Side-chain swaps in a minibinder against an addiction module antitoxin

The target was an addiction module antitoxin from unclassified Deltaproteobacteria, possibly just one domain of it.

Target sequence: MAAYKIIFDRDVERDLAKIPKKIVKVVLKKTLALGHQPNPSQSLKISGTEGLYRLRAGDYRILYSIDNRSKEITIYHIRHRKDVYRNL

Starting binder sequence: DEEVELLVMHLENIFADVESEEIREFGRELIELFKEAVREDPDKAYEYAFPFMLLAGRIIRDAPNKSPEEIRADIARTRRRAREYLRRQQQ

Here is the predicted structure of the unmutated complex.
Amino acid sequence: MAAYKIIFDRDVERDLAKIPKKIVKVVLKKTLALGHQPNPSQSLKISGTEGLYRLRAGDYRILYSIDNRSKEITIYHIRHRKDVYRNL
Amino acid sequence: DEEVELLVMHLENIFADVESEEIREFGRELIELFKEAVREDPDKAYEYAFPFMLLAGRIIRDAPNKSPEEIRADIARTRRRAREYLRRQQQ
């Protein structure tokens, strides 16, 4: 059983439509692995935020938060690295 | 298959500790639908799992602020969305 529950925010549904089918498995597999290890080496804390992190998965970036009390990880979006910065 | 079992476990975790019996019952329905789809097309397990996890999370997250009637409407809508996702993957 995974140590943390993975919950996807509603915005991720739109993100899913933009992820190529051949990439979906890799991205989801890395996302679900956060349940066992919330702070993998490919993840960085986002400066100036309270508990937001970004996980690299190839060209994609997974924005998430960790709630250690409830043992929940919330996935806020999964986007191509070009879209994370240029669409602010 | 170990991947399918892992994906089922993640789906089950999403519905764990949900107070609404109607949503728990729907969760079991959704998981069985996922299993049926994967049996037909095992190579798409992650492609089926991802949208089902999204739908599950949404209905559970929204439920605490909703009446029983609103929850039943959400379940019906979610069921239709789940079938749409399956149809798209079968192209």

All structures and effects on binding described here were computed by a prediction model, and none was measured in the laboratory.

The first mutant carried Y46I, in the binder's third helix, and predicted binding was far weaker than for the starting design. Tyr46 had rested against Lys25, Leu28 and Lys29 on a target helix, and with isoleucine the model could not place the binder reliably. A broad ring can cover both a leucine and the hydrocarbon stems of lysines, which a shorter, branched side chain probably could not do.

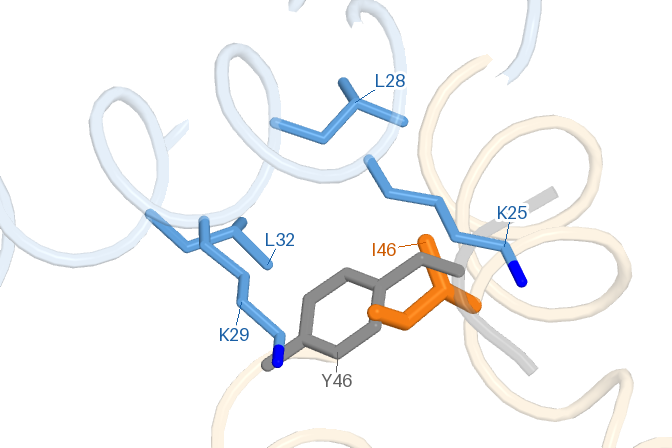
Y46I is shown with target Lys25, Leu28, Lys29 and Leu32, with the old side chain gray, the new one orange and the target's residues blue. The close-ups each come from a single predicted structure, whose polar contacts are dashed; some don't hold up in repeat predictions, and the text doesn't count them.

With M53I, further along the same helix, the modelled interface deteriorated sharply. Met53 had touched the target's Phe8 and Leu32, while the mutant gave no trustworthy binding arrangement. Both side chains are hydrophobic, so shape was the likely issue: methionine is slender and flexible, whereas isoleucine branches right beside the backbone.

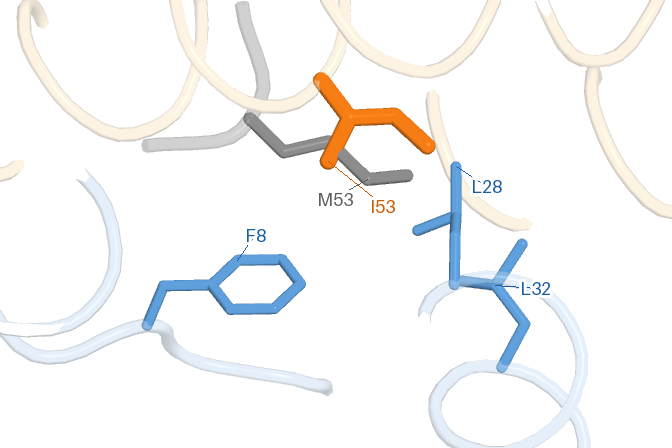
M53I is shown with target Phe8, Leu28 and Leu32.

The swap E47L, also in the third helix, ranked higher than the starting design and became the current lead. Glu47 had only grazed the target's Lys21 and Val24, but leucine packed against both. The added nonpolar contact may have helped in this design, even though a hydrogen bond from binder Tyr85 to target Glu13 disappeared.

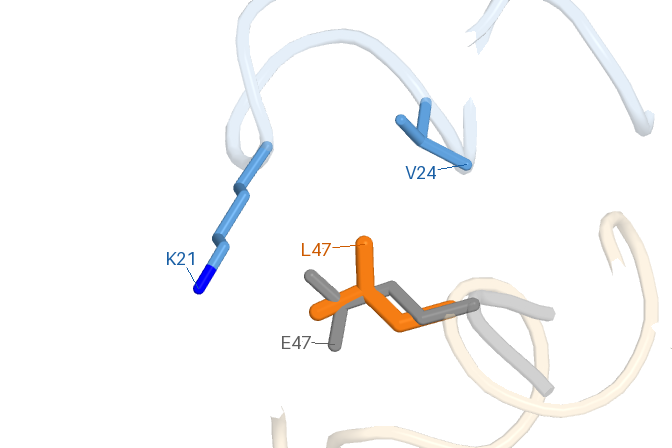
E47L is shown with target Lys21 and Val24.

Predicted affinity fell when R61Y was made in the current lead. Binder Arg61 had hydrogen-bonded to the backbone of target Phe8, lain against Arg10 and formed a salt bridge with Glu13. Tyrosine kept no consistent contact with the target, probably because a stiff, neutral ring could not replace a long, flexible, positively charged side chain.

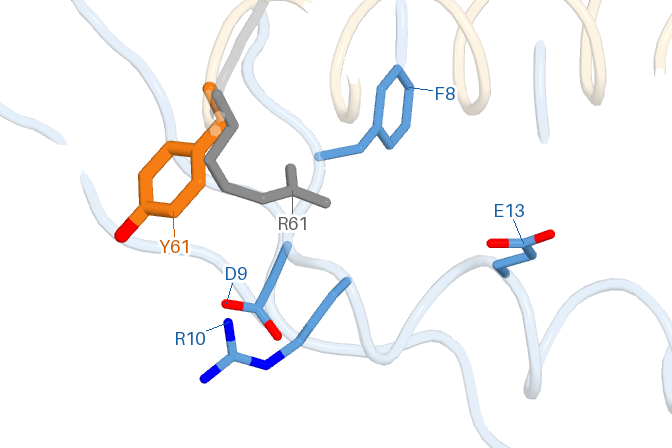
R61Y is shown with target Phe8, Asp9, Arg10 and Glu13.

Next came L47I, which ranked lower than the current lead. Leucine had reached both Lys21 and Val24 on the target, but isoleucine reached only Lys21. The hydrogen bond from binder Tyr85 to target Glu13 returned without making up the difference. Since the two residues are isomers, branching and the resulting loss of Val24 seem the likely cause.

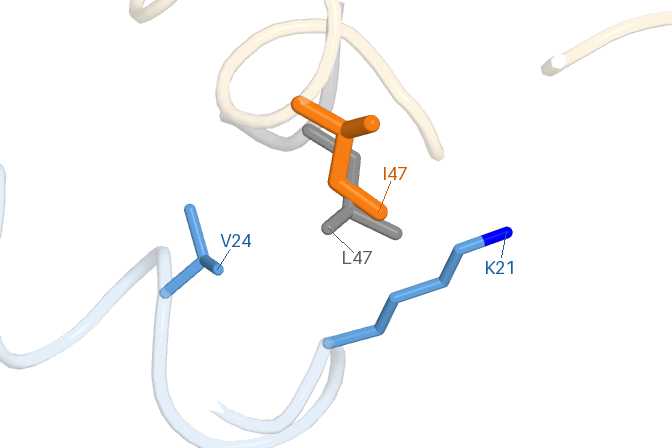
L47I is shown with target Lys21 and Val24.

The swap L54I, in the third helix, was predicted to stabilize the complex, and it joined E47L in the current lead. Both side chains touched the same target residues, Phe8, Val12, Glu13 and Leu16, so the direct contacts did not explain the gain.

The surroundings did shift. Binder Ile14 and Arg61 came to rest on target Ile7, and binder Arg58 on target Arg10. Meanwhile, binder Phe50 left target Val12, and Arg61 lost its hydrogen bond to the target backbone. Isoleucine may have seated the helix a little differently.

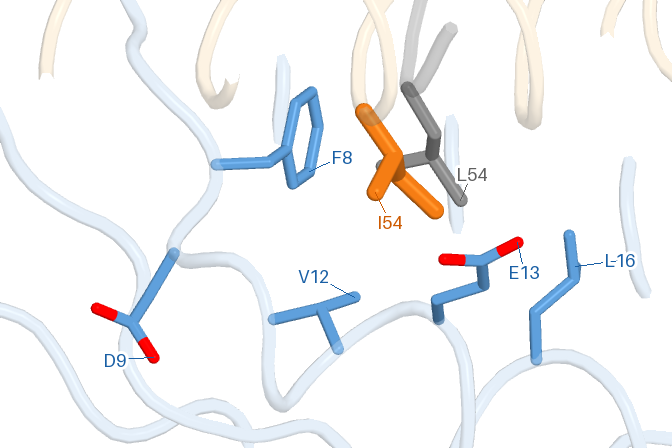
L54I is shown with target Phe8, Asp9, Val12, Glu13 and Leu16.

Predicted binding was stronger with G57S, which was carried forward alongside E47L and L54I. Glycine at this third-helix position had scarcely met Ile7 and Phe8 on the target's strand. Serine packed against both and hydrogen-bonded to the Phe8 backbone, while binder Met9 gained a contact with target Met1. An exposed strand edge offers unpaired backbone groups, and a small hydroxyl-bearing side chain plausibly satisfied one without crowding it.

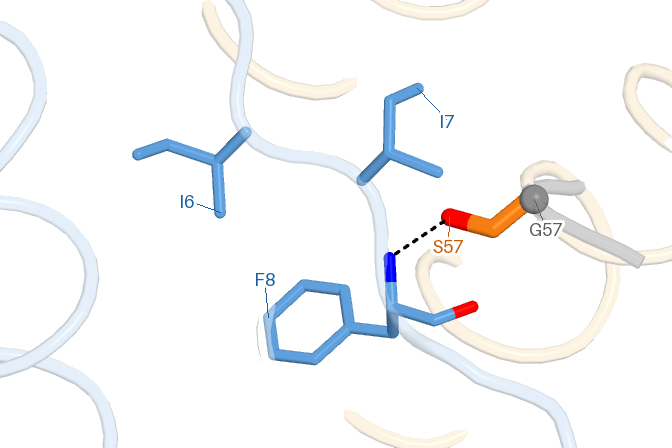
G57S is shown with target Ile6, Ile7 and Phe8.

In the binder's first helix, E3D left predicted affinity essentially unchanged and was not kept. Glutamate and aspartate each formed a salt bridge with target Lys25. The lysine's flexibility probably allowed it to meet an acid one carbon shorter.

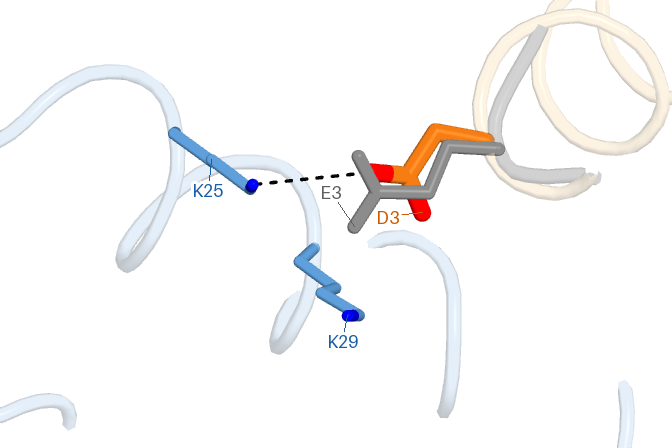
E3D is shown with target Lys25 and Lys29.

The I54F mutant ranked about level with the current lead, which retained isoleucine. Phenylalanine kept the contacts with target Val12, Glu13 and Leu16 but traded Phe8 for Arg10. Binder Phe50 gained target Ile19, and binder Arg58 exchanged its salt bridge to Glu13 for contact with Asp9 and a hydrogen bond to the Phe8 backbone. Binder Pro51 and Met53 lost target Leu16 and Leu28, respectively. The larger ring seems to have been accommodated through gains and losses that roughly cancelled.

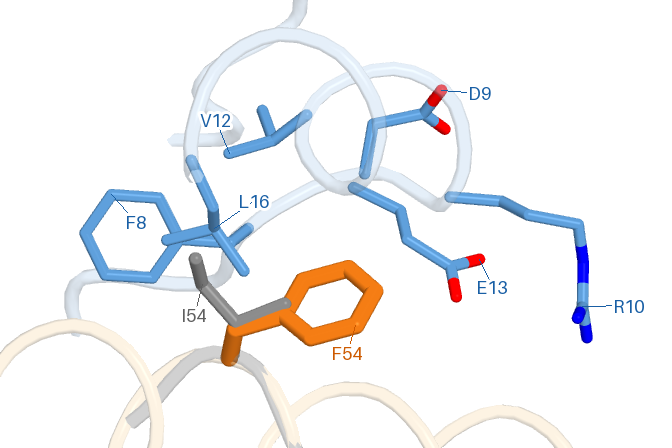
I54F is shown with target Phe8, Asp9, Arg10, Val12, Glu13 and Leu16.

Making M9V in the first helix had no clear effect on predicted binding, and the current lead stayed as it was. Binder Met9 had leaned on Met1 at the target's amino terminus, whereas valine found no lasting partner. Chain ends are often mobile, which may be why this contact was worth so little.

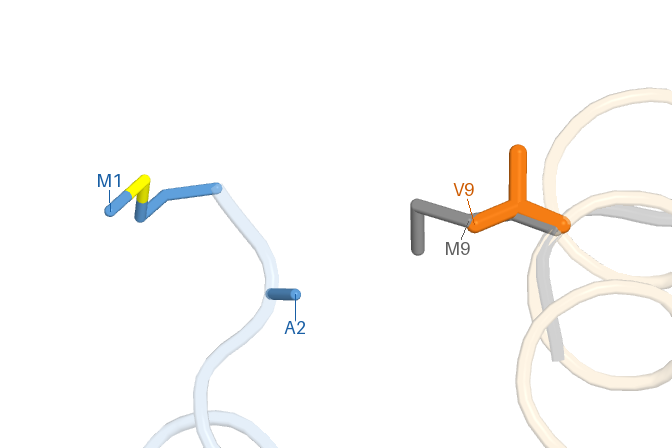
M9V is shown with target Met1 and Ala2.

The swap L7Q, again in the first helix, was predicted to destabilize the complex severely. Leu7 had only brushed the target's Leu28 and Leu32, and glutamine actually packed against Leu28. Binder His10 also gained target Ile6 and a hydrogen bond to the Leu32 backbone, and binder Asn13 reached target Lys5.

In the third helix, however, Tyr46 lost target Leu28 and Lys29, and Leu47 lost Val24. Leu7 may have supported the packing of the binder's helices against this hydrophobic surface, a role poorly suited to a polar amide.

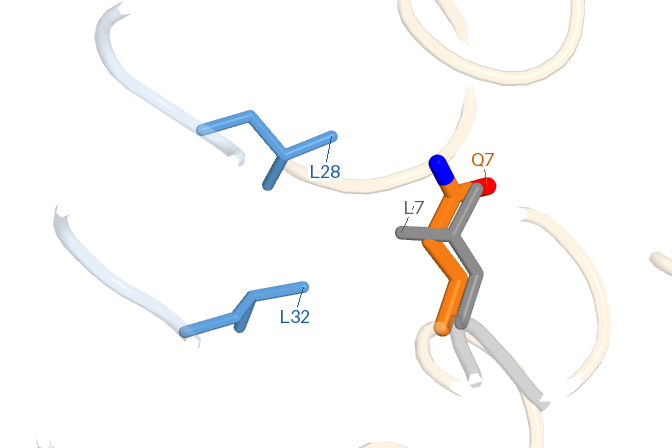
L7Q is shown with target Leu28 and Leu32.

With L47E, which restored the original residue, the mutant ranked about the same as the current lead, and leucine was retained. Glutamate lost target Lys21 but packed on Val24, and binder Met9 slipped off target Met1. The earlier advantage of leucine therefore seemed to depend on context. Now that L54I and G57S were present, glutamate could make the Val24 contact that both it and isoleucine had previously failed to make firmly.

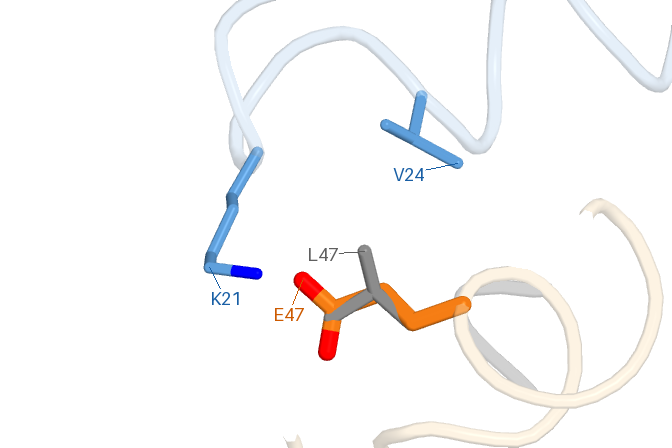
L47E is shown with target Lys21 and Val24.

Predicted affinity fell steeply with L7A. Of the two target leucines that Leu7 had brushed, alanine only skimmed Leu32. Binder Glu3 gave up its salt bridge and instead packed on target Lys25 and Leu28, while binder Glu2 paired with Lys29. Binder Met9 and Ile14 lost target Met1 and Ile7.

These changes suggest that the first helix moved. Because both a polar and a small replacement fared badly, position 7 probably needed hydrophobic bulk, despite making so little direct contact.

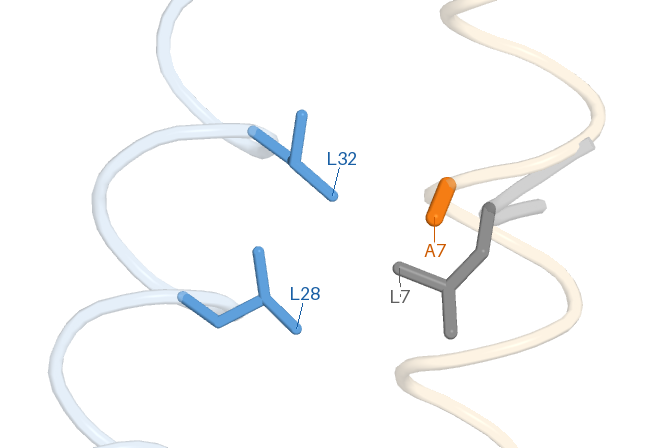
L7A is shown with target Leu28 and Leu32.

In the binder's fourth helix, Y85W gave weaker predicted binding. In the current lead, Tyr85 both packed against target Glu13 and hydrogen-bonded to it. Tryptophan lay on Leu16 instead, and binder Met9 lost target Met1. The bulkier ring lacks tyrosine's hydroxyl, and its new hydrophobic contact apparently did not compensate for leaving the glutamate.

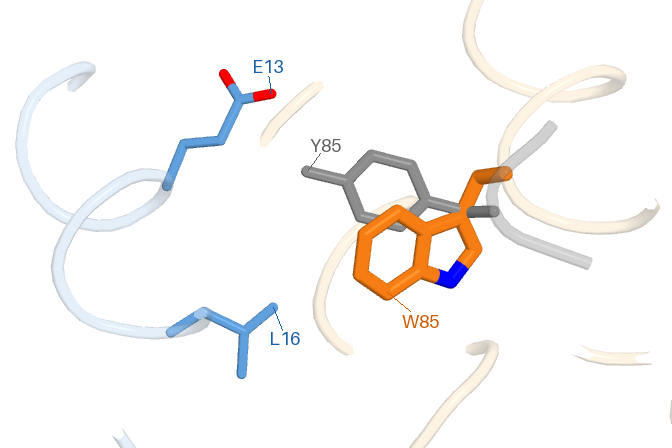
Y85W is shown with target Glu13 and Leu16.

The modelled interface deteriorated with H10V, in the first helix. Both histidine and valine touched target Leu32, so that contact alone did not account for the result. Binder Ile14 and Met9 lost target Ile7 and Met1, although binder Arg61 gained a salt bridge to Asp9. The smaller, branched valine may have held the first helix less well against the target.

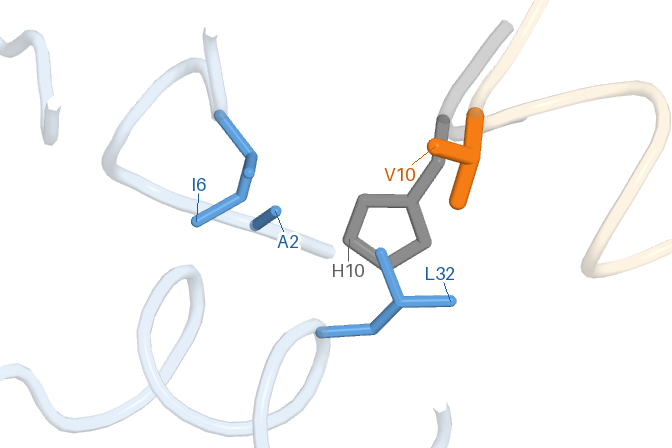
H10V is shown with target Ala2, Ile6 and Leu32.

The swap D17E, in a binder loop, made no appreciable difference to predicted binding and was not adopted. Aspartate had been at the very edge of contact with target Lys5, and the longer glutamate formed no persistent interaction. Binder Met9 again lost target Met1. The loop position appeared too peripheral for the length of its acid to matter.

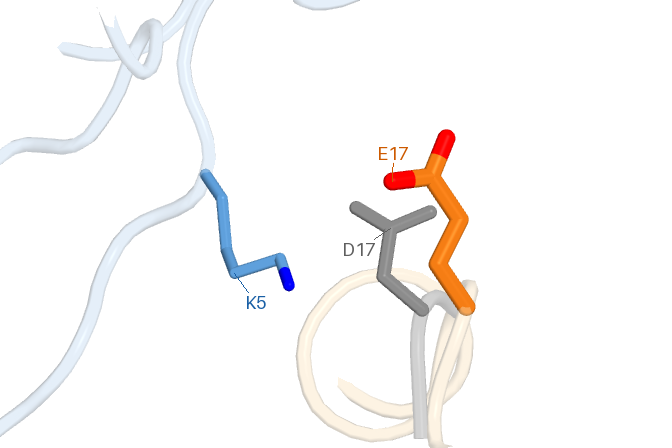
D17E is shown with target Lys5.

The best design overall combined E47L, L54I and G57S. It ranked far higher than the starting design, and its interface was predicted with confidence.

Final binder sequence: DEEVELLVMHLENIFADVESEEIREFGRELIELFKEAVREDPDKAYLYAFPFMILASRIIRDAPNKSPEEIRADIARTRRRAREYLRRQQQ

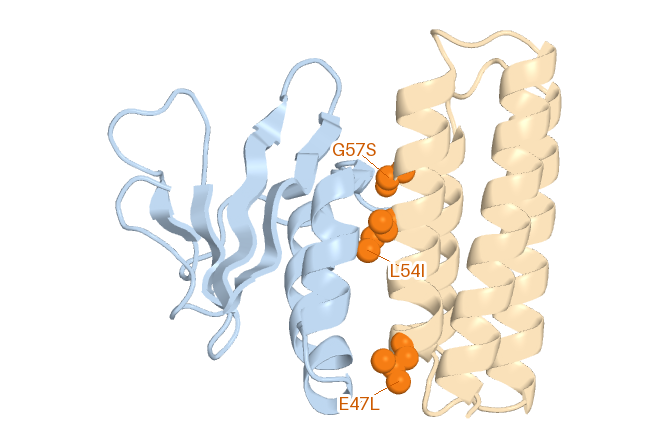
The whole final complex is shown with the target pale blue, the binder pale orange and the side chains that differ from the start as orange spheres.

The predictions favor a binder whose third helix covers the target's hydrophobic surface around Phe8, Val12, Leu16, Leu28 and Leu32. On the binder, they favor an aromatic Tyr46, a flexible Met53 and a hydrophobic residue at 54, where isoleucine and phenylalanine both served. Phe50 and Pro51 also lay on this surface but were never varied. Position 47 did best when it reached target Val24, and a small hydrogen-bonding Ser57 suited the backbone of target Phe8.

Around that center, the predictions favor keeping binder Leu7, His10 and Arg61, with Tyr85 facing target Glu13 alongside the untested Arg58 and Arg81. Either acid at binder position 3 paired with target Lys25, and the swaps at 9 and 17 mattered little. They disfavor isoleucine at 46, 47 or 53, a small or polar residue at 7, valine at 10, tyrosine at 61 and tryptophan at 85.